Designing a minibinder against UPF0235 protein HY319_05695

The target is UPF0235 protein HY319_05695: MVELDLHRDGDVLSVRIRVVPRARKAELAGIEAGALVVRIPAPPVEGKANEAVREFLAKAFRLRKSQVEIKTGEKSRHKIVVLRGAEPDRIRALAQGKE

Our starting design is a 79-residue helical minibinder: SPEDEEEAERIYQAARRKMLRIQRRILAGENPAELSQEMFGEYVKAFTLLRRKGGKPAADRLAELYMELKDEIIEAAAQ

Modelled complex:
């Protein structure tokens, strides 16, 4: 079983993601090495990829965009995303493809 | 401030030591899923402290280390 790396501090949930740019569509693509794989049609351009990821994750997890923050910069496709007010069990289920 | 820079270095080095110990256990085959989550938790906690004490550059330094350690784990698993 592949486990998603999560860290909870109060109502803040930190999640590690791996961004795959230039995809045909935005989608969650499972868990690899503890990171949630997020496919995004946007090019790998700083700022644009992050905003596309933030928008997609808000929609996918049924959160407001203000509840989703990308903490780390564009140095690699491995990023920390902060989800405020998210329930860990629901995030794990969605990451594993359960709806 | 010089005091914040010294504290940031202490936080960075403590986090580095913890993550390296965890990485060695993962590379040795010990509970990789559980230990990966533990390493991520240590990283997030230290990142938060470093951002406050040393700002974005200090936190980014830790992020670079964390990604390097994860890349090494991924590479070893592919061998």
């Amino acid at each position: 079983m592949v486990e998603l790396d999560l860290h909870r501090d109060g109502d803040v949930l930190s999640v590690r993601i791996r961004v795959v740019p230039r995809a045909r569509k935005a989608e969650l693509a499972g868990i690899e090495a503890g990171a949630l794989v997020v496919r995004i049609p946007a090019p790998p351009v700083e700022g644009k990829a992050n905003e596309a990821v933030r928008e997609f994750l808000a929609k996918a997890f049924r959160l407001r965009k203000s509840q989703v923050e990308i903490k780390t910069g564009e140095k690699s496709r491995h990023k920390i995303v902060v989800l405020r007010g998210a329930e860990p069990d629901r995030i794990r289920a969605l990451a594993q493809g359960k709806e | 401030s010089p005091e914040d820079e010294e504290e940031a270095e202490r936080i960075y080095q403590a986090a580095r030591r913890k993550m390296l110990r965890i990485q060695r256990r993962i590379l040795a085959g010990e509970n990789p899923a559980e230990l990966s989550q533990e390493m991520f938790g240590e990283y997030v906690k230290a990142f938060t402290l470093l951002r406050r004490k040393g700002g974005k550059p200090a936190a980014d330094r830790l992020a670079e280390l964390y990604m390097e350690l994860k890349d090494e784990i991924i590479e070893a698993a592919a061998q």

The site on the target spans strands carrying Leu6, His7, Ser14, Val15, Arg16 and Ile80. Around them lie loops, one with acidic Glu3 and Asp5, another with a basic stretch from Lys71 to His78. The binder faces this surface with helices 2 and 3.

Nothing here has been assayed; every structure and every effect on binding is a model's prediction. Each mutant is built on and compared with the baseline, the best design so far, and only an improvement is carried forward.

Good or bad for binding: V44Y, F47R and M67I together? Very bad, the model predicts. In the baseline, Val44 and Phe47 on helix 2 rest against the target's His7 and Ser14 and its Thr72, respectively, while Met67 on helix 3 meets target His78. The mutant cannot be placed reliably, and we cannot single out one mutation for blame.

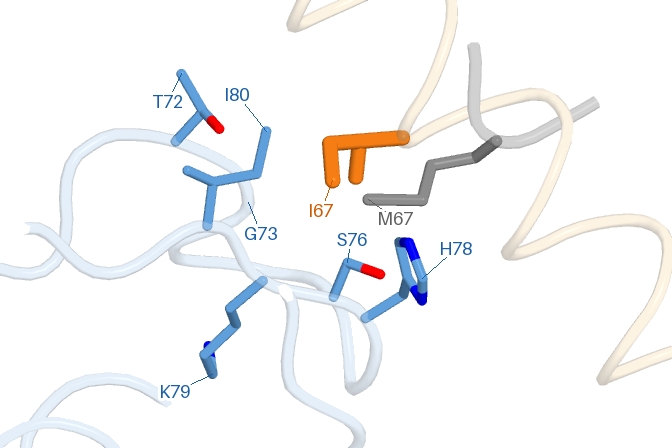
M67I near target Thr72, His78 and Ile80, with the old side chain gray, the new one orange and target residues blue. Dashes in these pictures mark polar contacts in a single prediction; only those that persist from model to model count as bonds in the text.

Is binding diminished in the F40S, V44Y, I74V mutant? Yes, predicted binding is greatly diminished. The binder's Phe40, on helix 2, lies across target Asp5 to His7 and Ser14 to Arg16, and its Ile74, on helix 3, touches target Ala33. No convincing complex emerges. Serine plausibly leaves that broad patch uncovered, though the other mutations may contribute.

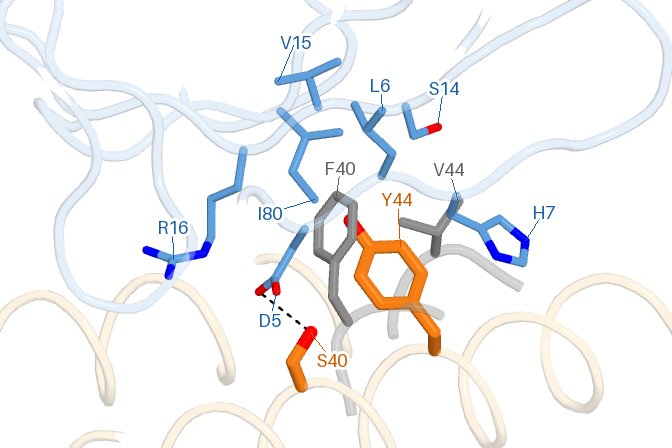
F40S and V44Y beside target His7, Ser14 and Arg16.

If V44A alone were made, would binding suffer? Yes, it is predicted to suffer badly, with no dependable docking. Alanine lacks valine's two branching methyl groups, so the binder probably needs that bulk against target His7 and Ser14.

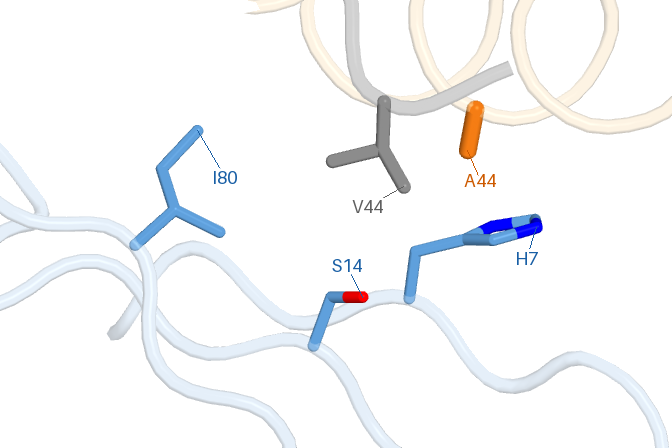
V44A with target His7, Ser14 and Ile80.

Would you expect Q37S, F40R and K70L to destabilise the complex? Yes, the modelled complex is severely destabilised, and its arrangement becomes uncertain. The binder's Gln37, on helix 2, only grazes the target, but its Lys70, on helix 3, forms a salt bridge with target Asp5. Replacing the binder's Phe40 ring with a positive charge near target Arg16 is also suspect.

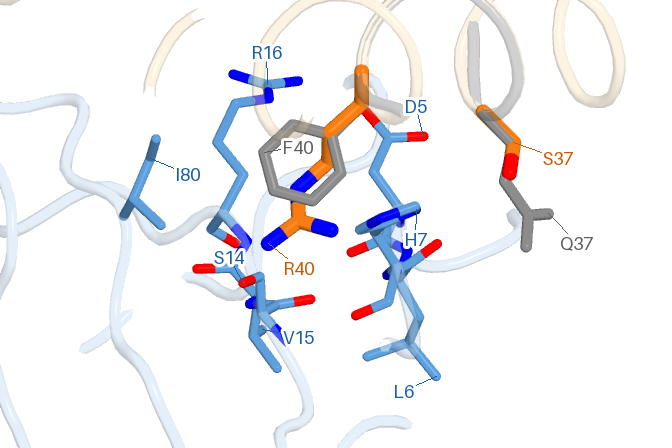
F40R and Q37S, laid onto the baseline's pose, near target Asp5, Leu6 and Arg16.

Is S36D good or bad for binding? Very bad, by prediction: the binder finds no settled position. Its Ser36, on helix 2, lies just within reach of target Asp5, so an aspartate there probably brings two negative charges together.

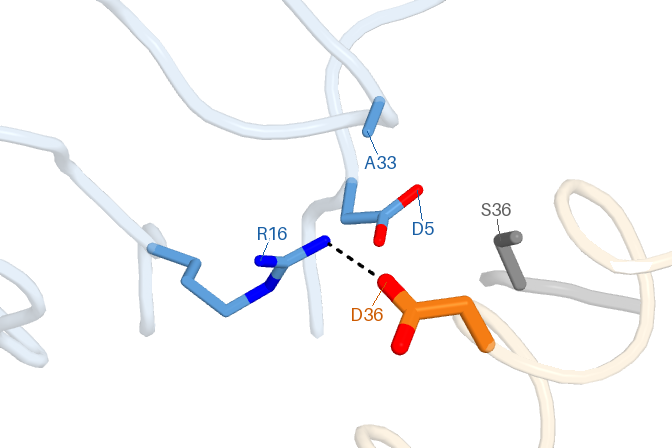
S36D with target Asp5, Arg16 and Ala33.

Does G41N diminish binding? No, predicted binding is about the same. The binder's Gly41, on helix 2, scarcely reaches target His7, whereas asparagine rests against it, and nearby binder residues gain hydrogen bonds to target Asp5 and Leu6. These added contacts bring no clear benefit, so the baseline stays.

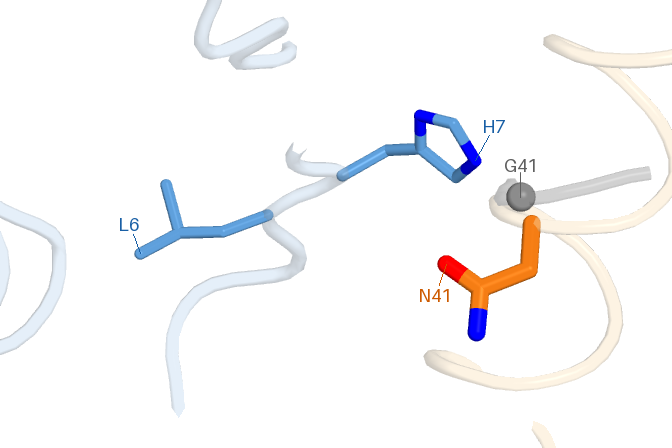
G41N beside target Leu6 and His7.

If we made K70R, would binding suffer? No, it is expected to hold steady, and the mutation is not kept. Arginine trades the salt bridge with target Asp5 for a hydrogen bond to the backbone of target Ala33, while staying near the like charge of target Arg16. That bridge therefore seems replaceable.

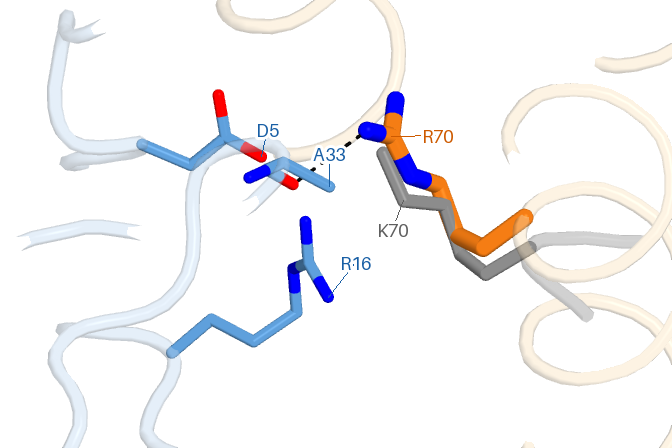
K70R among target Asp5, Arg16 and Ala33.

Would you expect F40V to destabilise the complex? Yes, the prediction is a large loss of stability, with no well-defined binding mode. Valine is hydrophobic too, but presumably cannot cover the target's strands as a flat phenyl ring does.

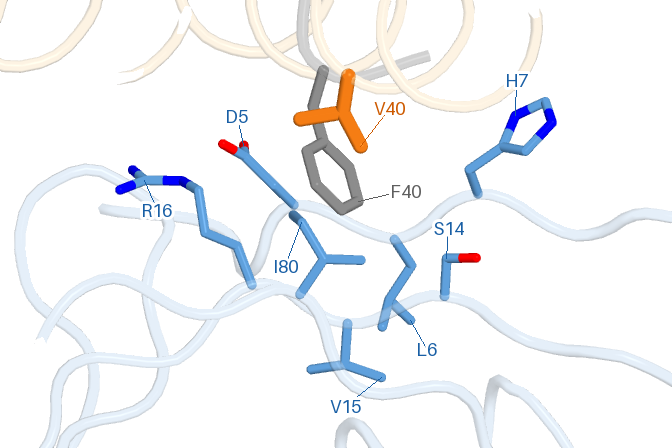
F40V with target Asp5 to His7 and Ser14 to Arg16.

Good or bad for binding: S36D, G41A and K70Y? Very bad, according to the model, which cannot settle on a complex. The binder gains a methyl near target His7 and gives up the lysine that pairs with target Asp5. Still, S36D is damaging alone, so its likely repulsion from that same aspartate could suffice.

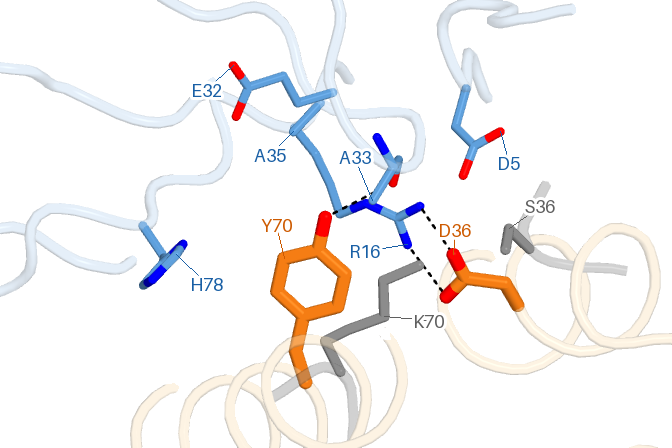
K70Y and S36D near target Asp5, Arg16 and His78.

Is binding diminished with F40I, K45E and E64Y? Yes, sharply in the prediction, and no trustworthy placement remains. The binder loses its Phe40 ring and reverses the charge of Lys45, which leans on target His7 from helix 2. Its Glu64, on helix 3, has no lasting target contact. After F40V, losing the ring looks the likeliest cause.

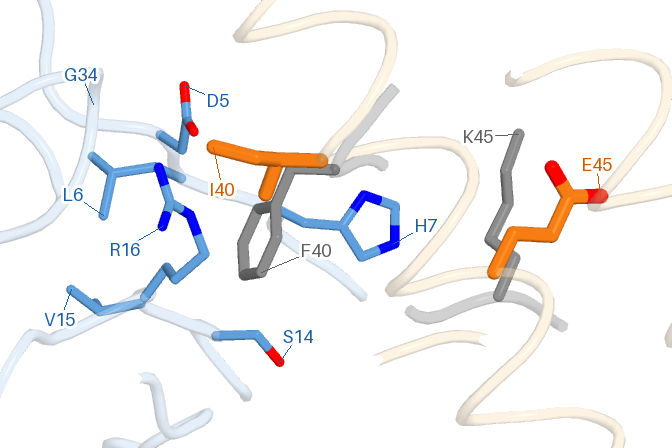
F40I and K45E, laid onto the baseline's pose, near target His7, Ser14 and Arg16.

If F40Y were made, would binding suffer? Yes, modelled binding suffers heavily, and the docking is unresolved. Tyrosine adds only a hydroxyl, which suggests that this patch of the target has no room, or no suitable partner, for a polar group at the ring's tip.

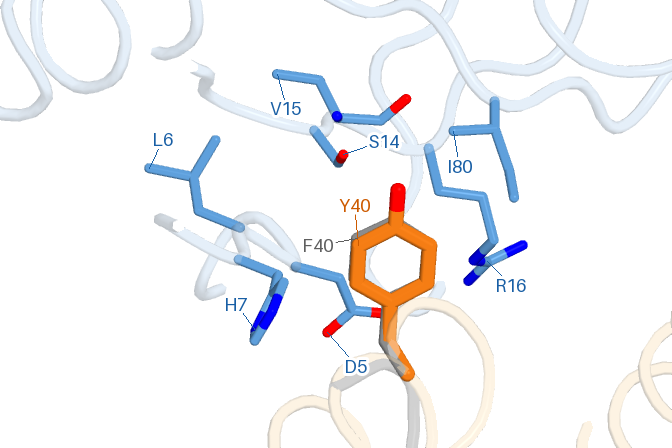
F40Y, laid onto the baseline's pose, with target Leu6, Ser14 and Val15.

Would you expect G41P, F47W and Y66I to destabilise the complex? Yes, it is predicted to be far less stable, with no reliable geometry. Proline may distort helix 2, and tryptophan adds bulk near target Thr72. On helix 3, isoleucine cannot supply the hydrogen bond from binder Tyr66 to target Arg16. Any of these could matter.

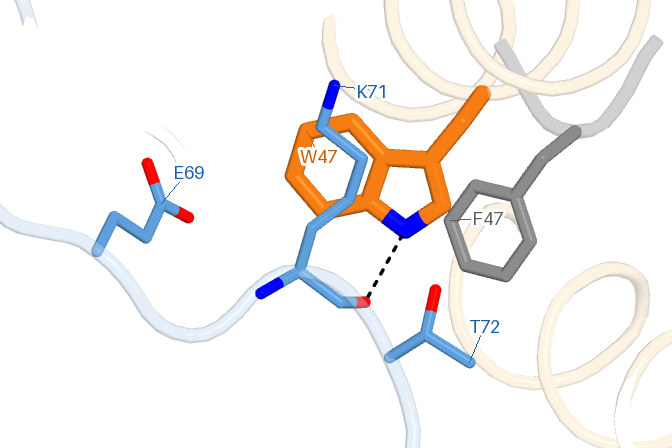
F47W beside target Glu69, Lys71 and Thr72.

Are F40Y, V44N and I74L good or bad for binding? Very bad, the model says, leaving the binder's position in doubt. F40Y is harmful by itself, so we learn little about placing a polar amide near target His7 and Ser14, or reshaping the contact with target Ala33.

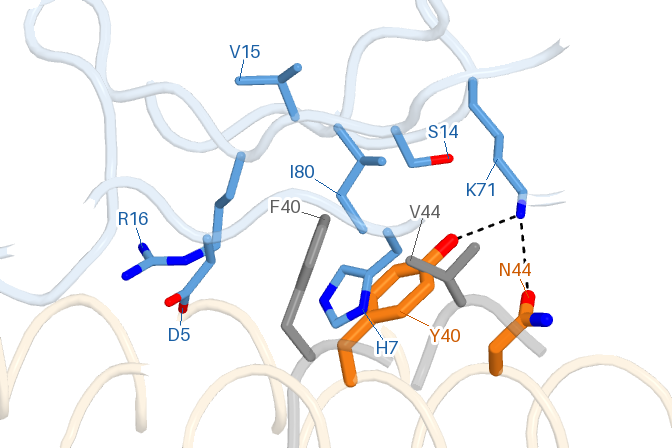
F40Y and V44N near target His7, Ser14 and Ile80.

Is binding diminished in the Q37N, E38L, F47Y mutant? No, predicted binding is enhanced, and this becomes the baseline. Where glutamine only brushed the target, binder Asn37 makes backbone-mediated hydrogen bonds with target Asp5 and Leu6. Binder Tyr47 keeps the contact with target Thr72 and also reaches Ile80, while binder Leu38, like the glutamate before it, makes no steady contact. Elsewhere, binder Ser36 gains a hydrogen bond to target Asp5, and helix 3 adds packing against target Arg77 and His78. A closer overall fit seems likely, but we cannot divide the credit.

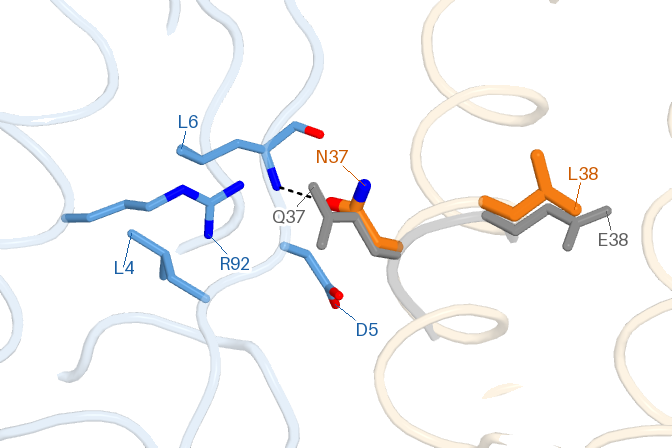
Q37N and E38L with target Leu4, Asp5, Leu6 and Arg92.

If R51D, R52D and K70I were made, would binding suffer? No, it is predicted to improve, and all three join the baseline. On helix 2, binder Arg51 only skims target Lys71, a like charge; Asp51 forms a salt bridge with it, although the hydrogen bond from binder Thr48 to that lysine is lost. Binder position 52 has no steady contact either way. Binder Ile70 gives up the bridge to target Asp5 but packs against target Arg16, where lysine brought a competing positive charge. Together, the mutations probably suit this basic surface better.

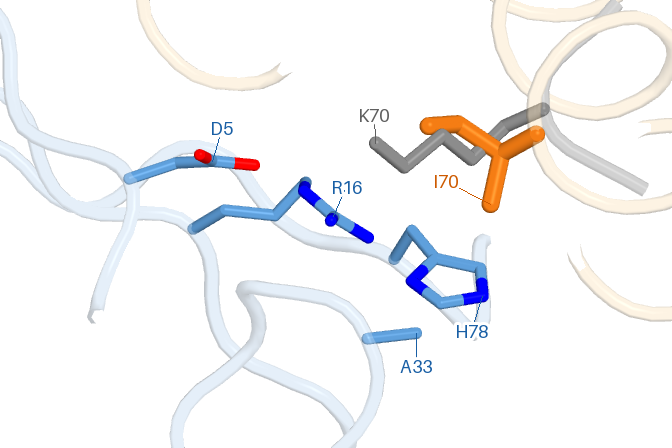
K70I among target Asp5, Arg16, Ala33 and His78.

Would you expect A33V, G41A and Y47F to destabilise the complex? Yes, the computed complex is less stable. On the binder's helix 2, Val33 touches target Glu3 as alanine did, and Ala41 gains packing against target His7, but Phe47 keeps only target Thr72 and loses Ile80. That hints at the value of tyrosine, without isolating it.

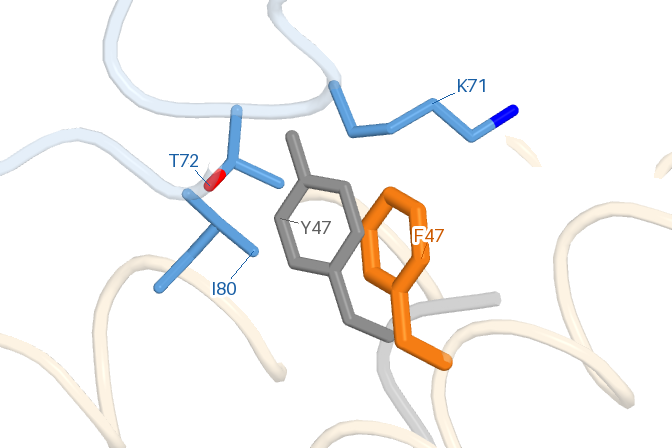
Y47F beside target Lys71, Thr72 and Ile80.

Good or bad for binding: M67D? Very good: the predicted gain is large, and we have a new baseline. Methionine simply rests against target His78, whereas binder Asp67 hydrogen-bonds to the backbone of target Arg77 and His78 and packs against Arg77. A carboxylate can accept hydrogen bonds from a loop's exposed backbone amides, and the loop's positive charge probably helps. Here the credit belongs to one mutation.

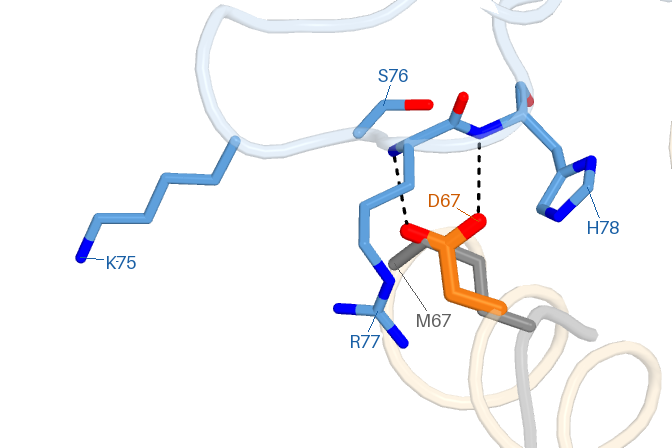
M67D with target Lys75, Ser76, Arg77 and His78.

Is binding diminished by D67P? Yes, predicted binding is weaker. Proline touches target His78 but cannot make aspartate's hydrogen bonds to the loop, and it may strain helix 3. The salt bridge from binder Asp51 to target Lys71 also disappears, so we keep Asp67.

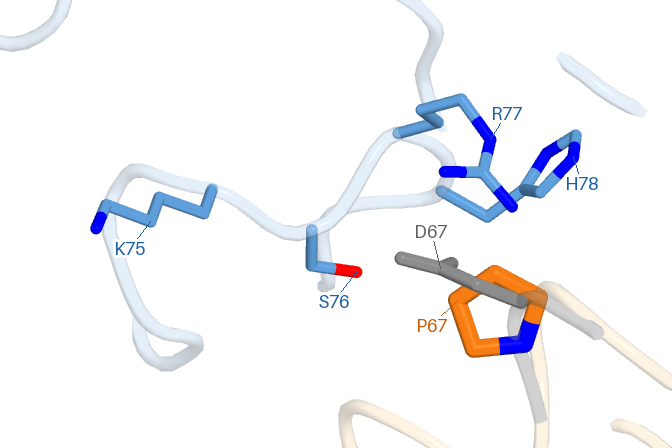
D67P beside target Ser76, Arg77 and His78.

If V44A, D67N and D71F were made, would binding suffer? Yes, it is expected to suffer greatly. Binder Ala44 still reaches target His7 but loses Ser14 and Ile80. Binder Asn67 only grazes target Arg77 and His78, suggesting that aspartate's charge matters. Further along helix 3, Phe71 replaces Asp71's salt bridge to target Arg77 with simple packing, and binder Tyr66 loses touch with target His78. V44A hurt the starting design by itself, but all three may contribute here.

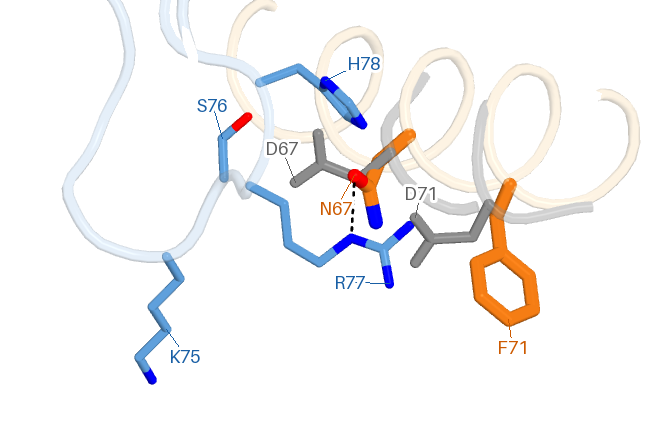
D67N and D71F near target Lys75, Arg77 and His78.

The best design overall carries Q37N, E38L, F47Y, R51D, R52D, M67D and K70I. It is predicted to bind far better than the start, with a confidently modelled interface.

Its sequence is: SPEDEEEAERIYQAARRKMLRIQRRILAGENPAELSNLMFGEYVKAYTLLDDKGGKPAADRLAELYDELIDEIIEAAAQ

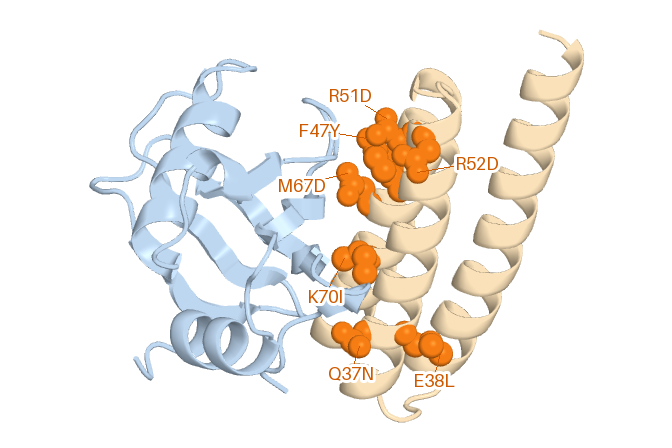
The final complex, with the target pale blue, the binder pale orange and side chains that differ from the start as orange spheres.

So what does this target want from a binder? Over its strands, the predictions favor closely fitted hydrophobic side chains: the binder's Phe40 and Val44, with Tyr43 alongside on target Ile80. At the basic loop they favor acidic partners, above all binder Asp67 against the backbone of target Arg77 and His78, along with binder Asp51 and Asp71 pairing with target Lys71 and Arg77. The binder's small, polar Ser36 and Asn37 supply hydrogen bonds around target Asp5, its Tyr47 and Tyr66 combine packing with hydrogen bonds to target Lys71 and Arg16, and its Ile70 ends up against target His78. Support for Asn37, Tyr47, Asp51, Tyr66, Ile70 and Asp71 comes only from contacts and combined mutations.

What should the binder avoid? The predictions argue against replacing Phe40, even with tyrosine, shrinking Val44, putting an acid at position 36, or giving up the carboxylate at position 67.